# A helical minibinder and its interface with a Paenibacillus protein

The starting design was a 67-residue minibinder that laid two helices against strands and loops of its target, a putative glycolipid-binding domain-containing protein from Paenibacillus.

Target sequence: MKRTAVWENNRTYGSELLEVTLSGTSLRAQSTLITLEDAVPLKIEYQLEAADGWMKRVHLEIPALNRSLYLESTPDHRWLDSDGEEALELAGAIEVDISCTPFTNSLPIRRIEWRLNRPEVCQMVYIKVPELTLHKVEQVYTLIEENNDCRSFEYSSPTYRATLEVDSDGLVKDYPGLFTRKY

Starting binder: RPLTAEEQANQMRAQLVEAYWRRQQEVAERGGNPGDMISLSELMAELDEPADNLDAMRAFLDAEAAQ

Structure prediction before any mutation:
Amino acid sequence: MKRTAVWENNRTYGSELLEVTLSGTSLRAQSTLITLEDAVPLKIEYQLEAADGWMKRVHLEIPALNRSLYLESTPDHRWLDSDGEEALELAGAIEVDISCTPFTNSLPIRRIEWRLNRPEVCQMVYIKVPELTLHKVEQVYTLIEENNDCRSFEYSSPTYRATLEVDSDGLVKDYPGLFTRKY
Amino acid sequence: RPLTAEEQANQMRAQLVEAYWRRQQEVAERGGNPGDMISLSELMAELDEPADNLDAMRAFLDAEAAQ
Repeated sequence: MKRTAVWENNRTYGSELLEVTLSGTSLRAQSTLITLEDAVPLKIEYQLEAADGWMKRVHLEIPALNRSLYLESTPDHRWLDSDGEEALELAGAIEVDISCTPFTNSLPIRRIEWRLNRPEVCQMVYIKVPELTLHKVEQVYTLIEENNDCRSFEYSSPTYRATLEVDSDGLVKDYPGLFTRKY
Repeated sequence: RPLTAEEQANQMRAQLVEAYWRRQQEVAERGGNPGDMISLSELMAELDEPADNLDAMRAFLDAEAAQ
């Protein structure tokens, strides 16, 4: 099923247009962001392809900065760059967390079988935009409320806590203080 | 009312997550490398069998940090 989402960044000037094809736990996404970072306009494009905890392709481009990043994972959660070299420090991470979008929060949300109030530890590759630096991080998500049309999660890291709400497809509807969904 | 066993286990898991991050912060503040600690994922997996025992979970975390 094809879906479109638009998010507005609440902290800086920025907007995202996401197009995603969803099929069970598999997805293929393409997104374009227009941002104004420190008075510098940026166009950011990314593509993701994922299946059941396997990030088959992750590609980001920022043409104005002449920066790009390519990653893929294996089914046993090893991570390879564009040269085919393994990034050993990322081993064991399941999905990516791209700093400029709430879309990647949907990856563990769509993969995990949630039980109400049971915390789940997620190992992620954090991609900081616009630098395109990588860090392996652990995050905790807990399903705290579920209705017919939406689910609410508490998520936390060592320095941050938030409640986020997703729609029936697991796409973020509300991410307080960071992103507002416009479409 | 008393918590169910599942509610108690989930409360224990949440308390363990908070204790882990406090310990990680303490190691960093003392100039250690938090990356040398057991990962949160590994800790939660190793303690799932005794997951209903908060004292055992806390004792395990404290023992790891003392090494």

Along binder helix 1, N10 and R13 lay against the target loop spanning N117 to P119, V17 rested on target V140, and W21 reached target V140, S156, S157 and P158. From binder helix 2, L40 and M44 covered target V121, while L40 and S41 made backbone hydrogen bonds to target E138. Salt bridges joined binder E6, E18 and D48 to target R115, R161 and R118, respectively.

Every structure and effect here comes from a computer model's prediction of the interface, not from measurement. Each mutation was made in the best binder so far, called the incumbent, and judged against it.

## Design 1: S41A

Binder S41, in helix 2, became alanine. The serine had touched target Q123 and hydrogen-bonded to target E138 through both backbone and side chain. The modelled interaction got stronger, and this design became the incumbent.

A41 kept the Q123 contact and the backbone bond, while binder W21 gained a contact with target E138 and a hydrogen bond to target S156. The hydroxyl was apparently dispensable, and alanine's preference for helices may have steadied this segment.

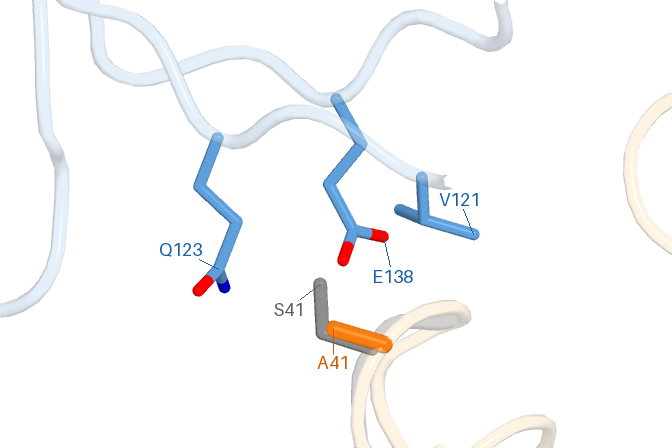
S41A with target V121, Q123 and E138; in the close-ups the old side chain is gray, the new one orange and target residues blue. In every panel, a dashed line is a polar contact in that particular model; the text counts only contacts that most of the models share.

## Design 2: L40F

Phenylalanine replaced binder L40, the helix 2 residue that sat on target V121 and bonded through its backbone to target E138. Predicted affinity was far lower, and leucine stayed.

The binder could not be placed reliably, so its new contacts are unknown. A rigid aromatic ring may be too bulky where the backbone must approach E138.

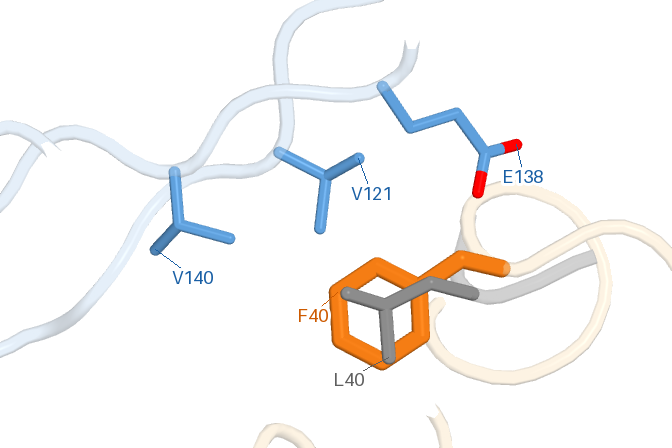
L40F with target V121, E138 and V140.

## Design 3: N10Q

In helix 1, binder N10 lay against target N117 and R118. Lengthening it to glutamine made the modelled interaction much weaker, and the mutation was dropped.

No dependable arrangement of the complex emerged. Glutamine keeps the amide but carries it one methylene farther out, which suggests that the fit against this loop depends on reach as well as polarity.

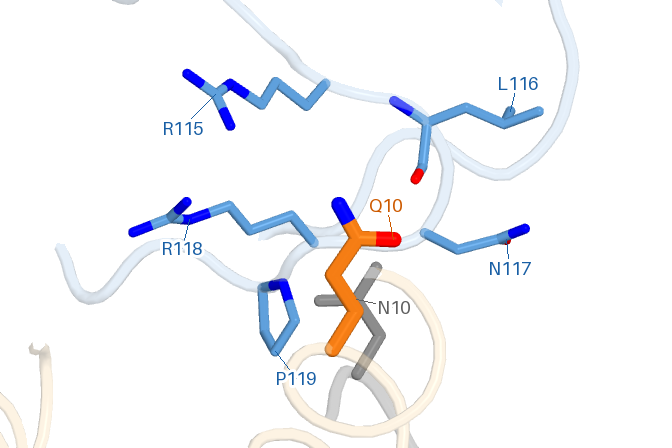
N10Q beside target R115, L116, N117, R118 and P119.

## Design 4: W21L

Binder W21, in helix 1, was changed to leucine. In the incumbent it touched target E138, S157 and P158 and hydrogen-bonded to S156. The result was a much lower predicted affinity, so tryptophan was retained.

L21 reached only target S156 and P158. Leucine has neither the broad indole surface nor its hydrogen-bond donor, and either loss could have contributed.

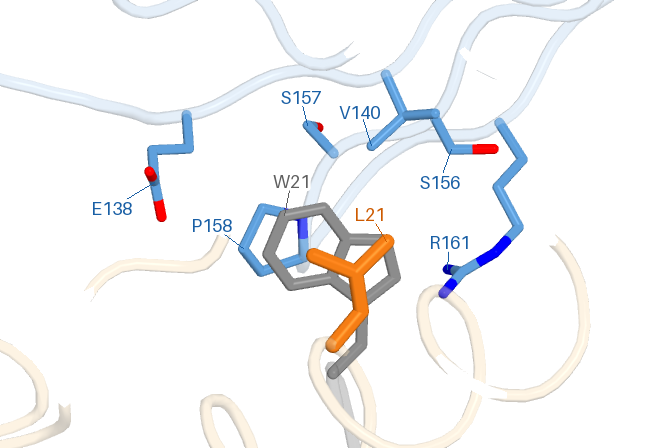
W21L among target E138, V140, S156, S157, P158 and R161.

## Design 5: S39Y

Tyrosine took the place of S39, a binder loop residue that only grazed target E138. The modelled interaction became far weaker, leaving the incumbent in place.

The variant's position on the target was uncertain, and the serine's slight contact does not explain the loss. Serine often caps the start of a helix, so it may have been organizing neighbouring binder L40 and A41; alternatively, the ring may have lacked room.

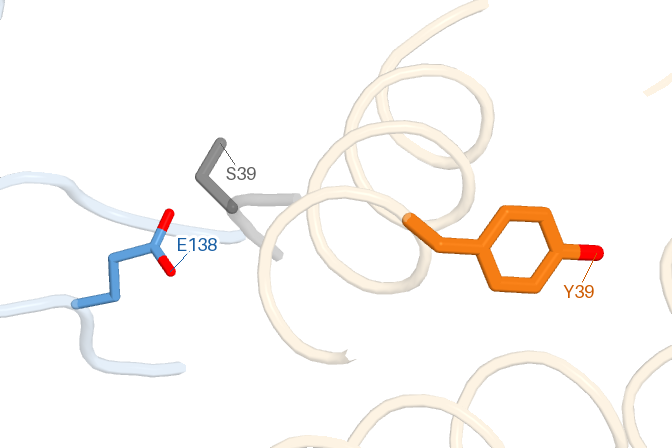
S39Y near target E138, with the variant superimposed on the earlier design's pose.

## Design 6: L40N

Binder L40, in contact with target V121 and backbone-bonded to E138, became the similarly sized but polar asparagine. Predicted affinity fell steeply, and the change was discarded.

The prediction gave no trustworthy binding geometry. An amide is probably a poor partner for valine, since burying it strips away water without supplying replacement hydrogen bonds.

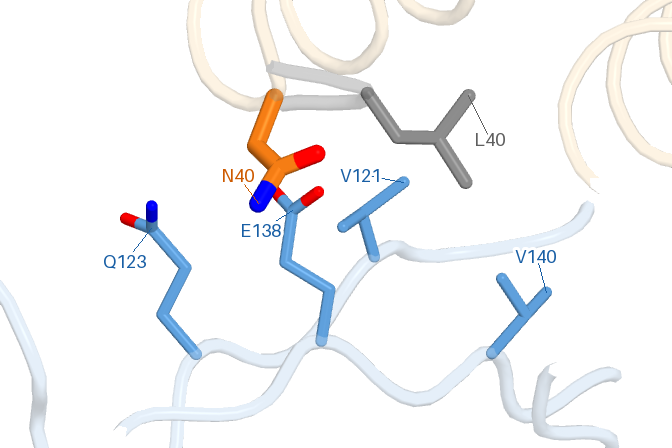
L40N overlaid on the earlier design's pose, with target V121, Q123, E138 and V140.

## Design 7: M44F

Farther along helix 2, binder M44 also leaned on target V121. With phenylalanine there, predicted affinity was essentially unchanged, and the incumbent kept methionine.

F44 touched target P119 as well as V121, and binder W21 gained a hydrogen bond to the backbone of target S157. This site seems to have room for a ring, although the added contacts brought no clear benefit.

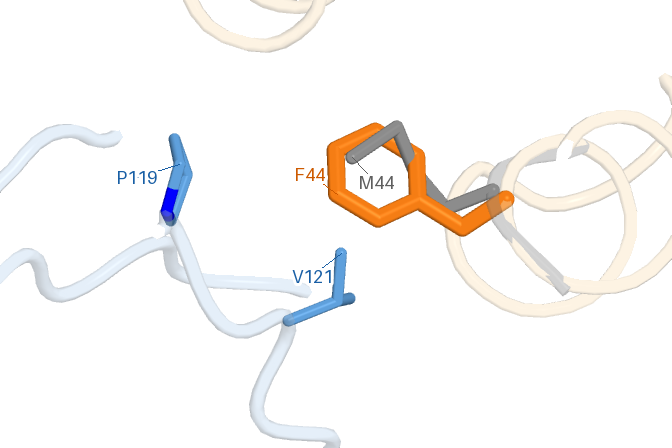
M44F with target P119 and V121.

## Design 8: M44L

Leucine was next substituted for binder M44, over target V121. The modelled interaction held about steady, so the incumbent remained.

L44 preserved the V121 contact, and binder R13 picked up a hydrogen bond to the backbone of target P119. Together with M44F, this suggests that hydrophobic side chains of quite different shapes can serve here.

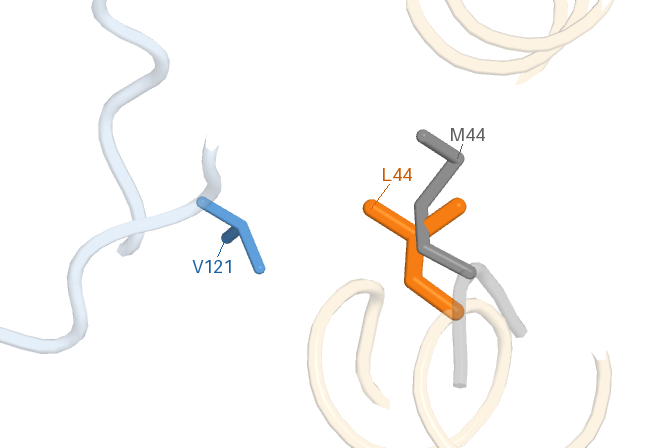
M44L beside target V121.

## Design 9: N10A

Binder N10, which met target N117 and R118, was trimmed to alanine. This design had far lower predicted affinity and was set aside.

Its placement was too uncertain for contacts to be read. A methyl group probably cannot fill the space against the target loop, and any gain in helix stability evidently did not compensate.

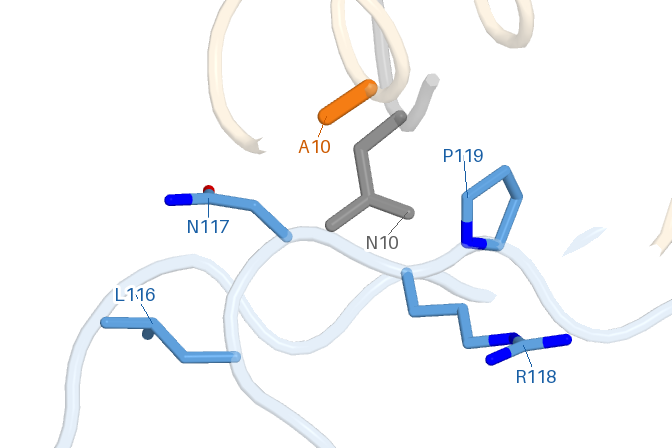
N10A with target L116, N117, R118 and P119.

## Design 10: N10R

Arginine put a long, positive side chain in place of binder N10, next to target N117 and R118. The modelled interaction weakened sharply, and asparagine stayed.

No reliable complex was predicted. Repulsion from target R118 may have contributed, but neutral glutamine and alanine also fared badly. The likelier common explanation is that the loop suits asparagine's particular length and polar group.

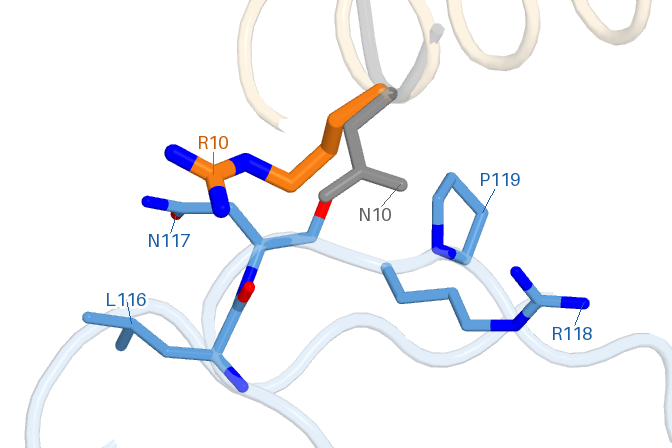
N10R superimposed on the earlier design's pose, beside target L116, N117, R118 and P119.

## Design 11: V17D

Binder V17, in helix 1, made a nonpolar contact with target V140 and was changed to aspartate. Predicted affinity came out much lower, so valine was kept.

The model could not dock this variant with confidence. Pressing a carboxylate against a hydrophobic strand residue would be expected to carry a large desolvation cost.

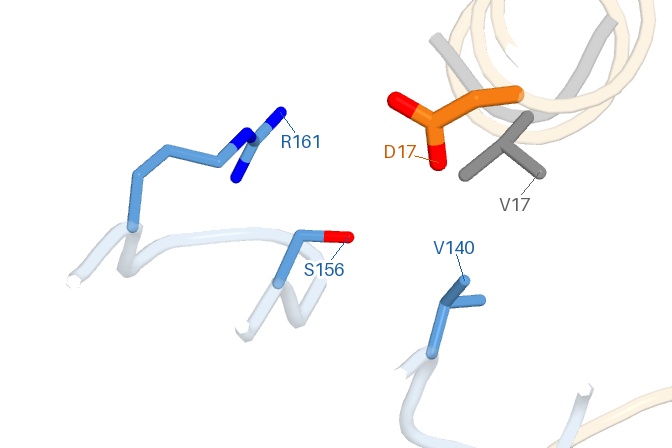
V17D laid over the earlier design's pose, with target V140, S156 and R161.

## Design 12: Q25L

Leucine replaced binder Q25, a helix 1 residue that hydrogen-bonded to the backbone of target P158. Predicted affinity was higher, and Q25L joined S41A in the incumbent.

L25 rested against P158 instead of bonding to it. Proline's ring offers a nonpolar surface, and covering it may be worth more than a hydrogen bond for which water competes.

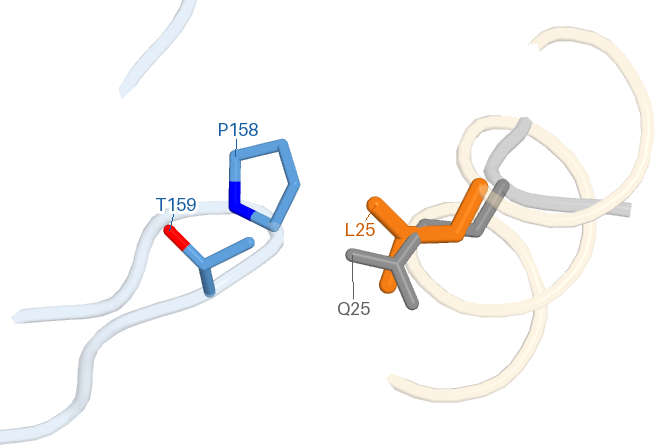
Q25L with target P158 and T159.

## Design 13: P50R

Binder P50, in helix 2, had no persistent contact with the target and was mutated to arginine. The modelled interaction grew stronger, making this design the incumbent.

R50 had no lasting target contact either, although binder R13 now lay against target R118. Direct contacts at the mutated site therefore do not explain the gain. Proline lacks the backbone NH used in helical hydrogen bonds, so removing it may have let helix 2 settle better.

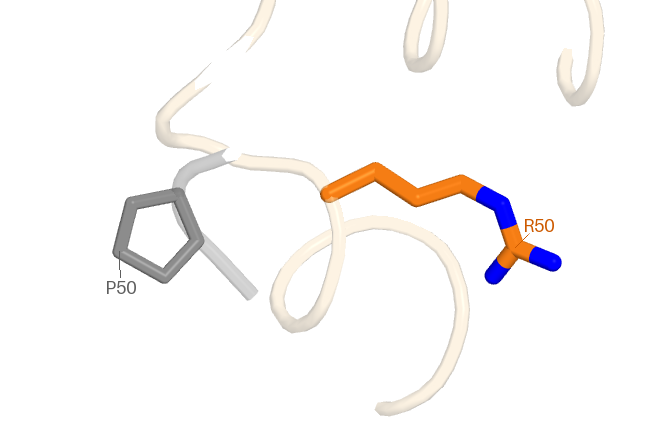
P50R, with the earlier binder superimposed on the variant's pose and no target residue near enough to be drawn.

## Design 14: L40V

Binder L40, on target V121 and backbone-bonded to E138, was shortened to valine. A far weaker modelled interaction followed, and the incumbent kept leucine.

V40 retained both local contacts. Elsewhere, however, the incumbent's hydrogen bond from binder N10 to the backbone of target N117 disappeared, as did the contact between binder L25 and target T159. Given the phenylalanine and asparagine results, leucine's size and nonpolar shape may set how the whole binder sits.

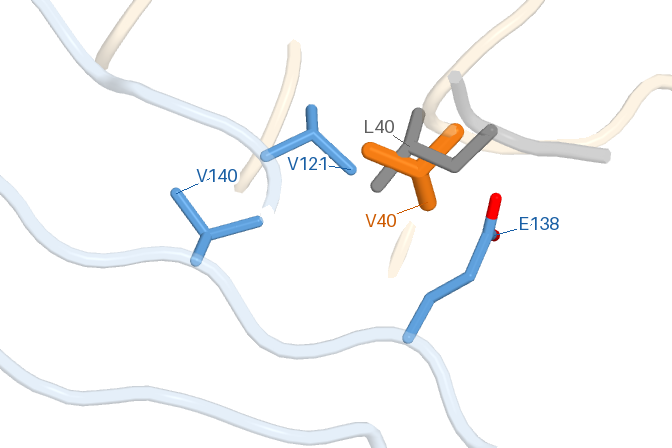
L40V with target V121, E138 and V140.

## Design 15: Y20F

Binder Y20, in helix 1, only brushed target E138. Removing its hydroxyl by mutation to phenylalanine left predicted affinity about the same, and the change was not carried forward.

F20 had the same marginal contact, suggesting that the hydroxyl contributed little to the interface.

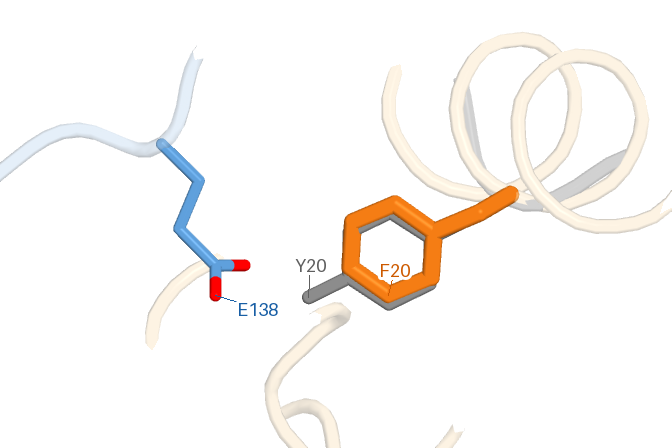
Y20F near target E138.

## The final design

The best design overall combined S41A, Q25L and P50R. Its interface was predicted with confidence, and its modelled interaction was far stronger than that of the starting design.

Final binder: RPLTAEEQANQMRAQLVEAYWRRQLEVAERGGNPGDMISLAELMAELDERADNLDAMRAFLDAEAAQ

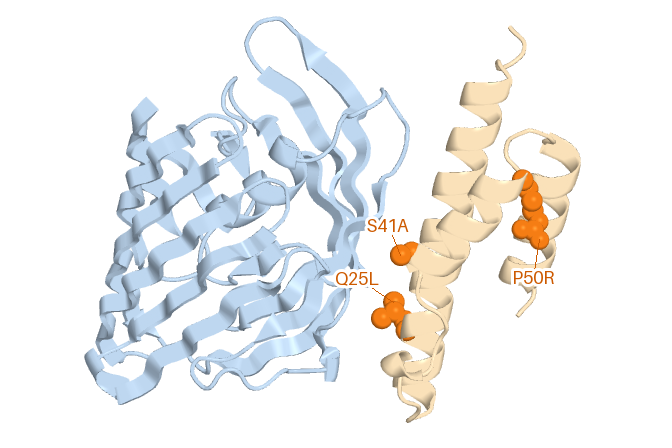
The whole final complex, with the target pale blue, the binder pale orange and the side chains that differ from the start as orange spheres.

## What this target wants from a binder

The predictions favored a nonpolar centre, with binder L40 on target V121, binder V17 on target V140, and binder W21 spanning target E138 to V140 and S156 to P158. At the target's N117 loop, they preferred asparagine at binder position 10 to every replacement tried. Position 44 was more forgiving, accepting methionine, leucine or phenylalanine.

Around that centre, the predictions favored alanine at binder position 41 near target Q123 and E138, leucine at 25 against target P158 and T159, and arginine over proline at 50. Acidic binder residues E6, E18 and D48 paired with target arginines in both the starting and final models, although no mutation tested their importance.

The changes to avoid, by these predictions, were an aromatic, polar or shorter replacement for binder L40, a longer or shorter side chain at N10, a negative charge at V17, a smaller aliphatic residue at W21, and a bulky ring at S39.